# Mutating a minibinder against a Bacillota thiamine-binding protein

The starting design was an 88-residue minibinder that met its target, a thiamine-binding protein from Bacillota, with its first helix and its third and fourth strands.

Target sequence: MMCGKNPEEHWLSCQLTFCPLGSETFLDEIEEALEIIRQSGLEYEIGSMSTIVKGPGSEVLALLERIAVTMDERGCRFSMPATLSNLCGLQ

Starting binder sequence: SGFYGLPIVNSVENVNISEKEKEEVIEASVEKARLIAKRLLKVEDEEPEPIYIASMKRIGKYIIVEIGLRLKDGRLAQTPVSVEVEEN

Along the binder's first helix, K32, L35, I36, R39 and L40 covered a largely hydrophobic helical patch of the target, made up of F26, L27, I30 and E31. R39 also formed a salt bridge with target D28, and the binder's L41 reached target S48. From the third strand, Y62 lay against target L21 and G22, with I64 also on L21.

The binder's fourth strand supplied the hydrogen bonds. At one end, L76 and Q78 bonded to target S48 through their backbones, while A77 rested on S48 and Q78 on target M49. Further along, P80 sat on target T17 and C19, and S82 bonded to the backbone of target P20 while touching L21.

All structures and binding effects described here are model predictions, and none should be taken as an experimental result. Every mutation was in the binder, and each variant was compared with its parent, the best design up to that point.

## L40->M, Y62->L and A77->F

With L40->M, Y62->L and A77->F together, the binder was far less likely to bind, by the model. No reliable pose emerged, so the new contacts could not be read. The mutations touched three separate parts of the interface: L40 had lain on target I30 and E31, Y62 on L21 and G22, and A77 on S48. Any of them could have been responsible.

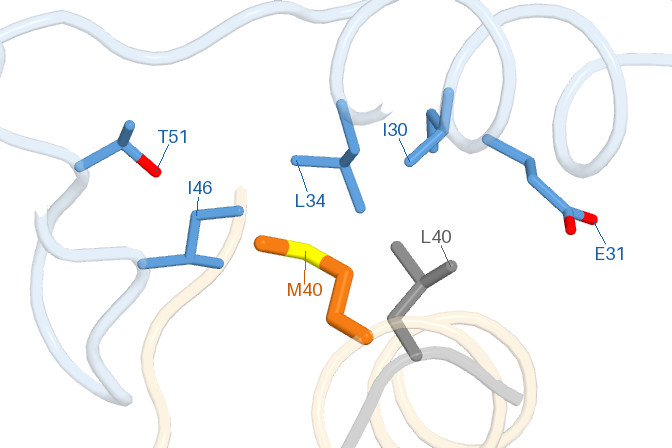
The L40->M site with target I30, E31, L34, I46 and T51, showing the old side chain in gray, the new one in orange and the target's residues in blue. Throughout, dashed lines are the polar contacts of just the one model drawn; some don't hold up in repeat predictions, and the text doesn't count them.

## Y62->E

Y62->E weakened the modelled interaction. Glutamate still touched target L21 but lost the tyrosine's contact with G22. A glycine leaves the backbone exposed for a flat ring to lie on, and a smaller, charged side chain probably covered this stretch of loop less well.

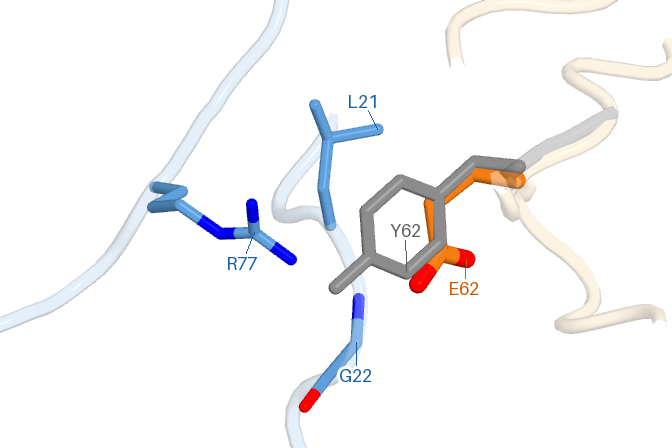
Y62->E beside target L21, G22 and R77.

## K32->Q, R39->K and Y62->Q

The combination of K32->Q, R39->K and Y62->Q made the modelled interaction much weaker. Q32 stayed on target F26. K39 kept the contact with L27 and reached E31, but did not reproduce arginine's salt bridge to D28. Q62 remained on L21 and traded packing against G22 for a hydrogen bond to its backbone.

Elsewhere, the binder's L76 picked up target M49, L40 left E31, and S82 lost its bond to P20. The missing salt bridge and hydrogen bond were plausible causes, though no one mutation could be singled out.

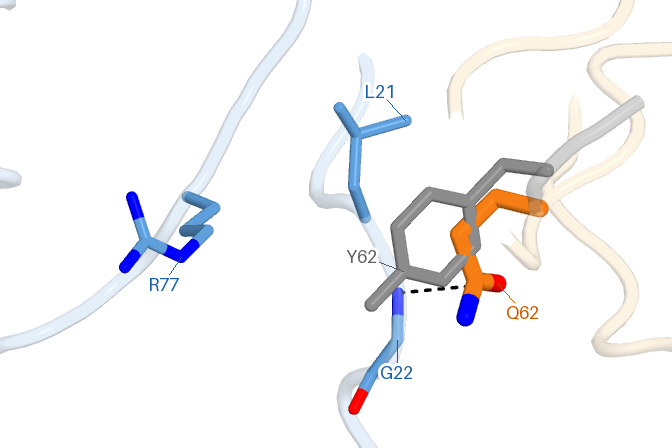
Y62->Q with target L21, G22 and R77.

## Q78->H

Q78->H left the binder less likely to bind, by the model. Histidine kept both the backbone hydrogen bond with target S48 and the packing on M49. The differences lay further off, where the binder's I64 gained target C19 and R39 lost its salt bridge to D28. A rigid ring may have shifted the pose a little, but the local contacts offered no explanation.

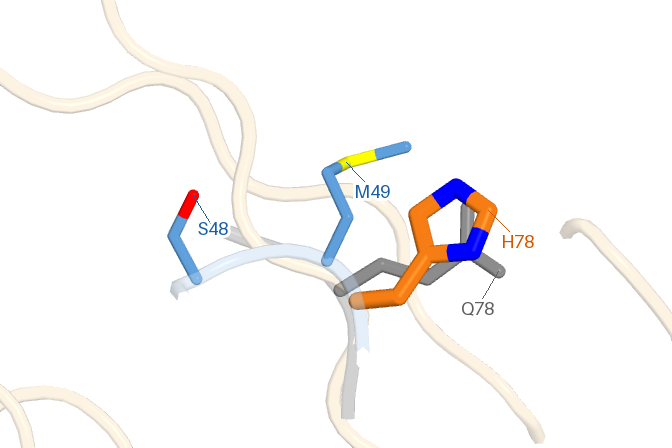
Q78->H next to target S48 and M49.

## A28->E, A77->M and P80->Q

Introducing A28->E, A77->M and P80->Q strengthened the modelled interaction. Position 28 in the binder's first helix made no consistent target contact as either alanine or glutamate. M77 rested on target S48, as the alanine had. Q80 kept proline's contacts with T17 and C19 and extended to target P81.

Replacing a proline restores a backbone NH and can let a strand take a more regular shape. That might have helped, as might the extra reach, but the gain could only be assigned to the set. All three mutations were carried forward in the new parent.

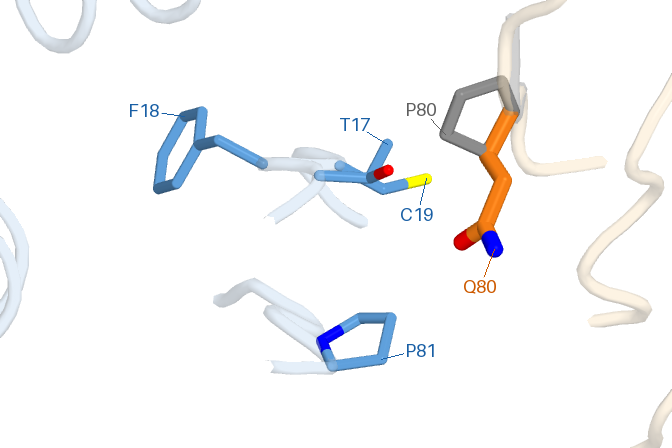
P80->Q among target T17, F18, C19 and P81.

## L76->F

The modelled interaction got weaker with L76->F. Phenylalanine lay against target M49, but the backbone hydrogen bond from position 76 to S48 disappeared, as did the contact between the binder's L41 and S48. Since that bond did not use the side chain, the larger ring presumably displaced the main chain.

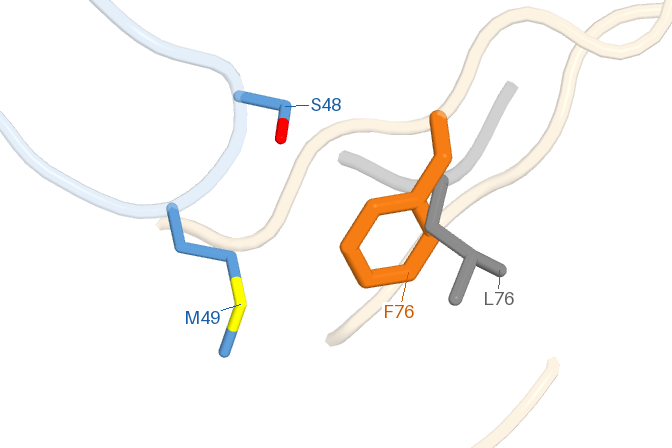
L76->F alongside target S48 and M49.

## S82->M

After S82->M, the model rated the binder much less likely to bind. It could no longer place the binder with confidence. Serine had bonded to the backbone of target P20 while tucked against L21. Methionine has no hydroxyl and needs considerably more room, and either difference could have upset this end of the strand.

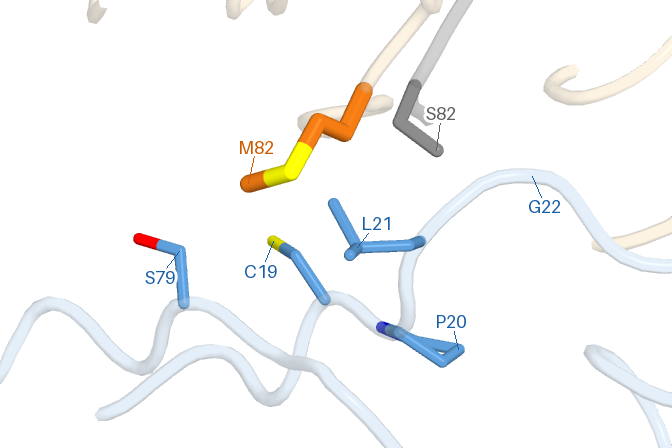
S82->M with target C19, P20, L21, G22 and S79.

## L41->V

L41->V gave a weaker modelled interaction. Leucine had reached from the first helix to target S48, whereas valine made no lasting contact with the target. It was probably just too short to span the gap.

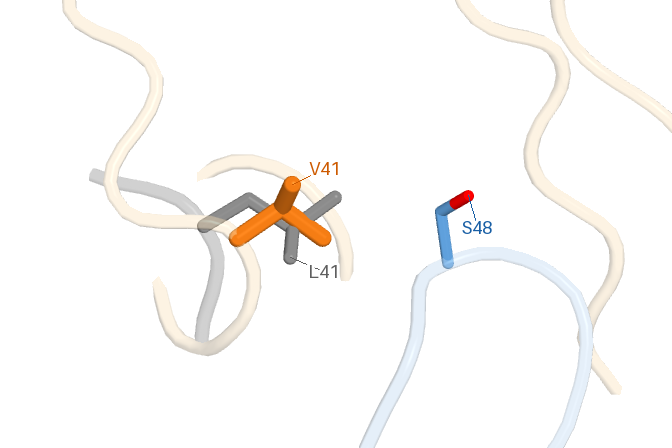
L41->V and target S48.

## K32->R, L40->Y and L41->N

Binding became far less likely, by the model, when K32->R, L40->Y and L41->N were combined. R32 stayed on target F26. Y40 kept the contacts with I30 and L34 that leucine made in this parent, and added a hydrogen bond to E31. N41, like valine before it, failed to hold S48.

Nearby, the binder's L35 and R39 both came off target L27, and the salt bridge to D28 broke. That pattern suggested a helix no longer seated properly, with the new hydrogen bond unable to make up for it. Which mutation moved it was unclear.

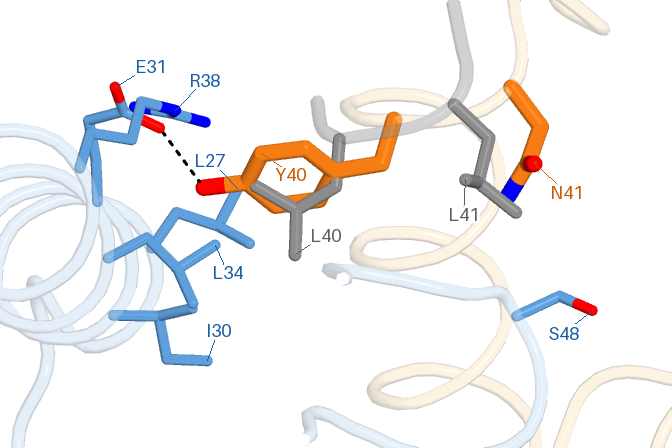
L40->Y and L41->N with target L27, I30, E31, L34, R38 and S48.

## Q78->Y

With Q78->Y, the modelled interaction weakened. Tyrosine preserved the backbone bond with target S48 and the packing on M49, so the contacts did not account for the result. Together with the histidine variant, it suggested that a ring suited this position less well than a flexible chain.

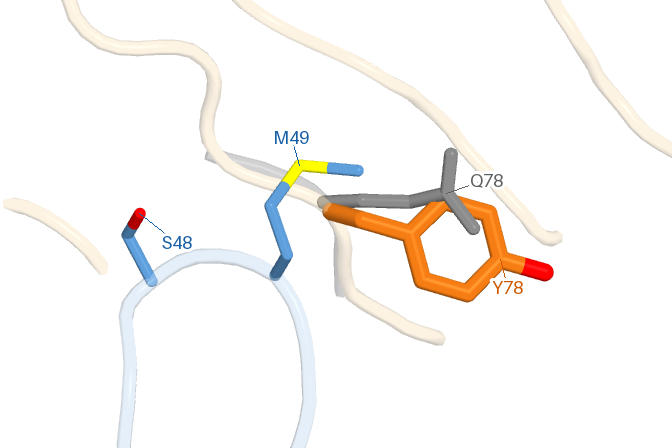
Q78->Y beside target S48 and M49.

## Q78->E

Q78->E made the binder more likely to bind, by the model. Once again the backbone bond with target S48 and the contact with M49 were unchanged. Glutamate has nearly the shape of glutamine, so the negative charge was the likeliest source of the gain, although no salt bridge to the target appeared. This variant became the parent, adding E78 to E28, M77 and Q80.

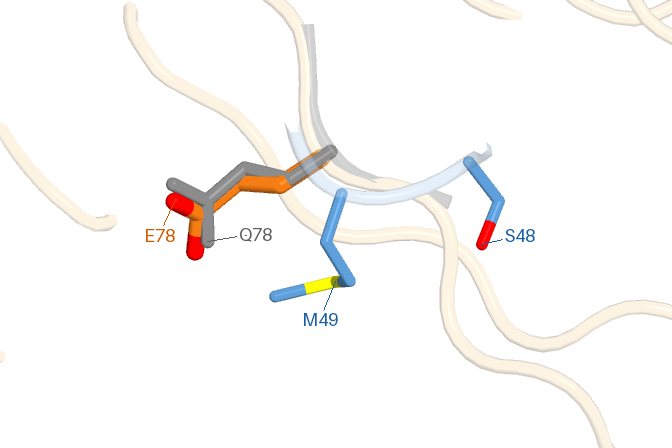
Q78->E with target S48 and M49.

## Y52->I, Y62->H and I64->M

Together, Y52->I, Y62->H and I64->M greatly weakened the modelled interaction. Y52, on the binder's second strand, had only grazed target M49, and isoleucine made no steady contact. H62 held L21 but lost G22. M64 kept isoleucine's contacts with C19 and L21 and added target S79.

The binder's I36 also left target L27, and Q80 left C19. The loss at G22 recalled Y62->E, but with several regions disturbed it could not be taken as the whole cause.

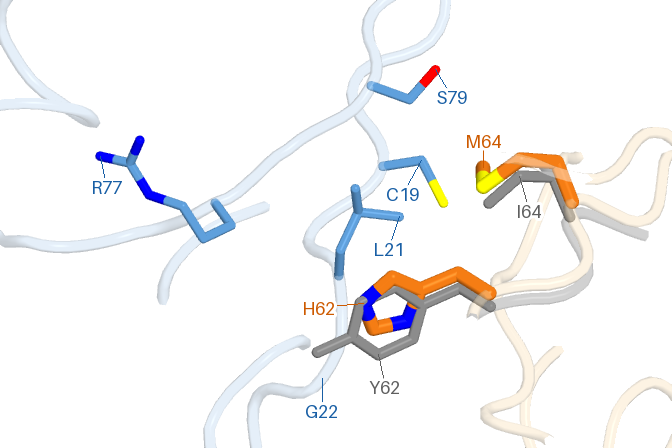
I64->M and Y62->H among target C19, L21, G22, R77 and S79.

## Y52->E

Y52->E left the modelled interaction about the same. The faint contact with target M49 went, and glutamate formed nothing lasting in its place. Position 52 therefore seemed peripheral, which hinted that the preceding variant had suffered more from its other mutations. The parent kept its tyrosine.

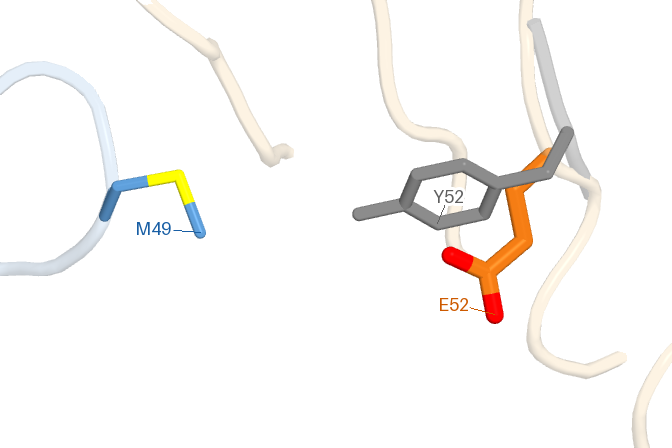
Y52->E and target M49.

## L35->V

The modelled interaction became much weaker with L35->V. In the parent, leucine touched both target F26 and L27. Valine reached only L27, and the salt bridge between the binder's R39 and target D28, one helical turn along, was lost too. Valine is shorter and less suited to a helix, so it may have both thinned the hydrophobic packing and unsettled its neighbors.

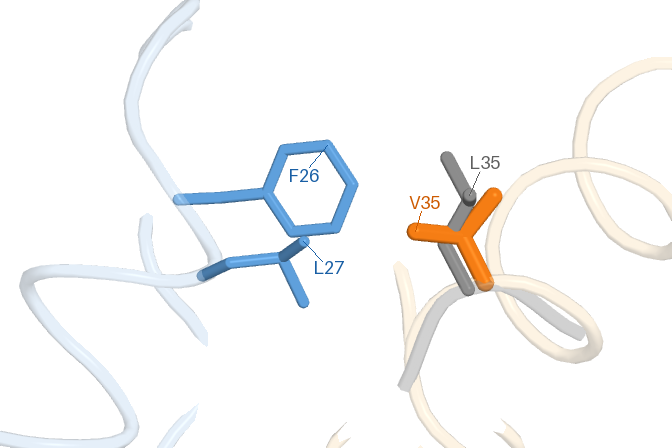
L35->V with target F26 and L27.

## S82->V

S82->V made the binder far less likely to bind, by the model. As with methionine, no trustworthy pose was found. Valine is much closer to serine in size and is comfortable in strands, which pointed toward the lost hydrogen bond to target P20 as the shared problem. Both replacements were larger than serine, however, so crowding remained possible.

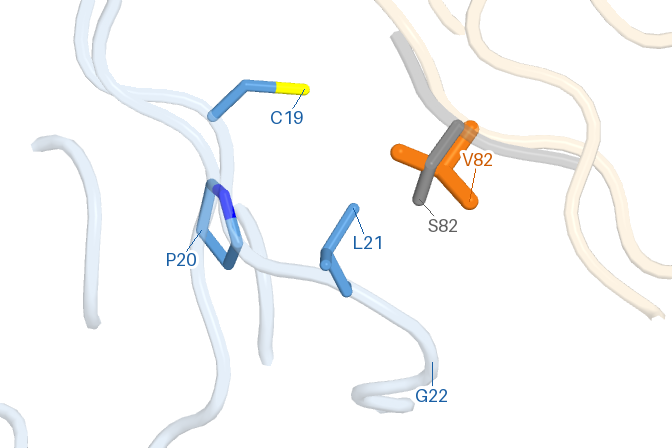
S82->V beside target C19, P20, L21 and G22.

## M77->E

M77->E sharply weakened the modelled interaction. Methionine had simply rested on target S48. Glutamate kept that contact, added a hydrogen bond to S48 and touched M49. Meanwhile the backbone bonds from the binder's L76 and E78 to S48 both broke, and I64 lost target C19.

The new bond apparently came at the expense of the main-chain arrangement on either side. The same residue type that had been favored at position 78 was thus disfavored one place earlier, where a strand points its side chain the opposite way.

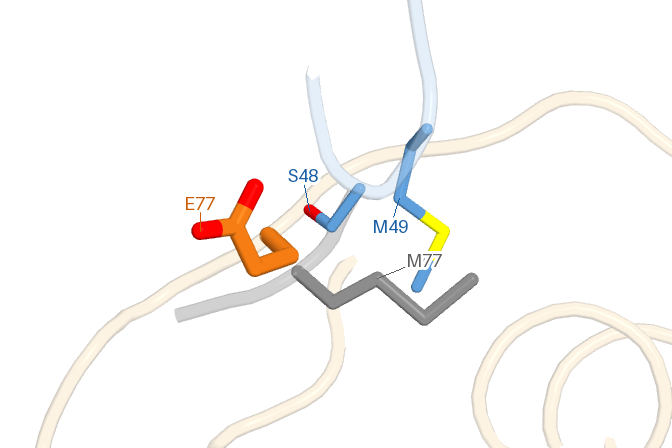
M77->E with target S48 and M49.

## K32->W

By the model, K32->W left the binder much less likely to bind. Lysine had lain against target F26, presumably through its aliphatic stem, and with tryptophan there was no dependable pose to examine. An aromatic partner for a phenylalanine can look attractive, but the indole may have been too bulky here, or the charge may have mattered.

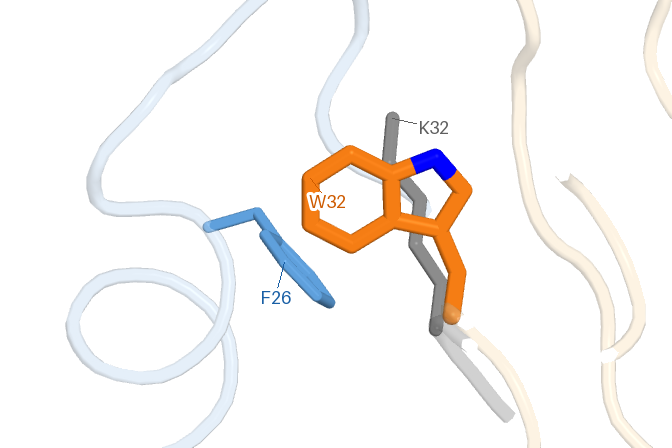
K32->W next to target F26.

## K32->L, Y62->F and Q80->N

A much weaker modelled interaction followed K32->L, Y62->F and Q80->N. Each new residue kept its predecessor's partners: L32 on target F26, F62 on L21 and G22, and N80 on T17 and C19. The only contact lost was between the binder's L40 and target I30, which hardly explained so large a drop. The variant had shed a charge, a hydroxyl and a methylene at once, and their effects could not be separated.

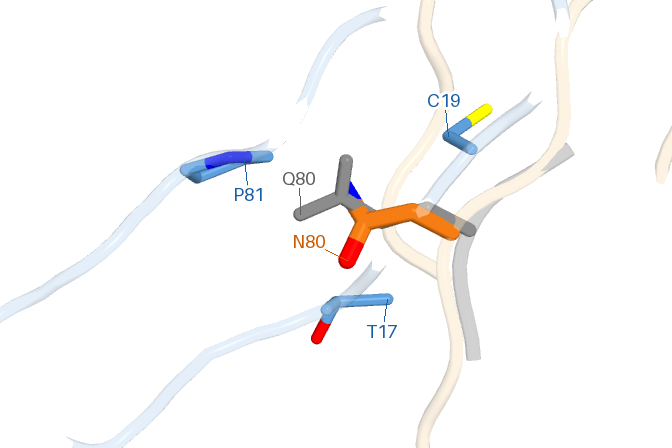
Q80->N with target T17, C19 and P81.

## The final design

The best design overall was the Q78->E variant, which differed from the start by A28->E, A77->M, Q78->E and P80->Q. It was more likely to bind than the starting design, by the model, and its interface was predicted with confidence.

Final binder sequence: SGFYGLPIVNSVENVNISEKEKEEVIEESVEKARLIAKRLLKVEDEEPEPIYIASMKRIGKYIIVEIGLRLKDGRLMETQVSVEVEEN

The original arrangement survived with small adjustments. The binder's L35 now also touched target F26, I64 reached C19, L76 reached M49, and L40 lay on I30 and L34. The contact between Q80 and target P81 did not persist.

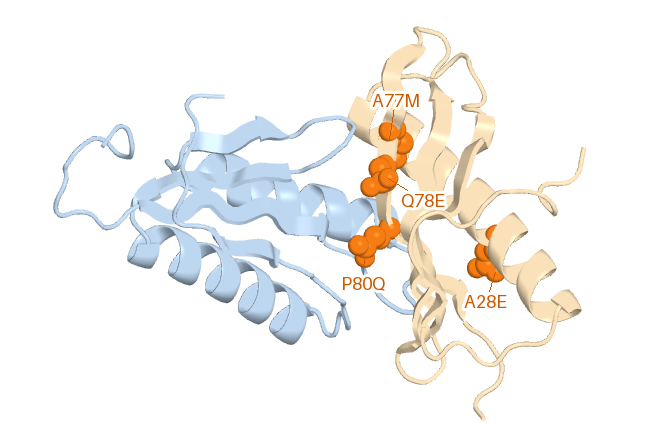
The whole final complex, with the target in pale blue, the binder in pale orange and the side chains that differ from the start as orange spheres.

## What this target wants from a binder

On the target's F26, L27, I30 and L34 patch, the predictions favored a helix with aliphatic side chains, here L35, I36 and L40, flanked by K32 on F26 and R39 paired with target D28. Leucine was preferred to valine at binder positions 35 and 41, probably for its reach, and tryptophan was strongly disfavored at 32. Support for I36, R39 and L40 was less direct, as none was mutated alone.

At the target loop from C19 to G22, the predictions favored tyrosine at binder position 62, with I64 beside it, and above all a small hydrogen-bonding serine at 82. Glutamate at 62 and hydrophobic replacements at 82 fared worse. Glutamine at 80 covered target T17 and C19, though its own contribution was never isolated.

Around target S48 and M49, the predictions favored intact backbone hydrogen bonds from binder positions 76 and 78, with leucine at 76, a nonpolar residue such as methionine at 77 and glutamate at 78. They argued against rings at 76 or 78 and against glutamate at 77. More generally, they disfavored variants that gained a new hydrogen bond while giving up the backbone bonds to target S48 or the salt bridge to D28.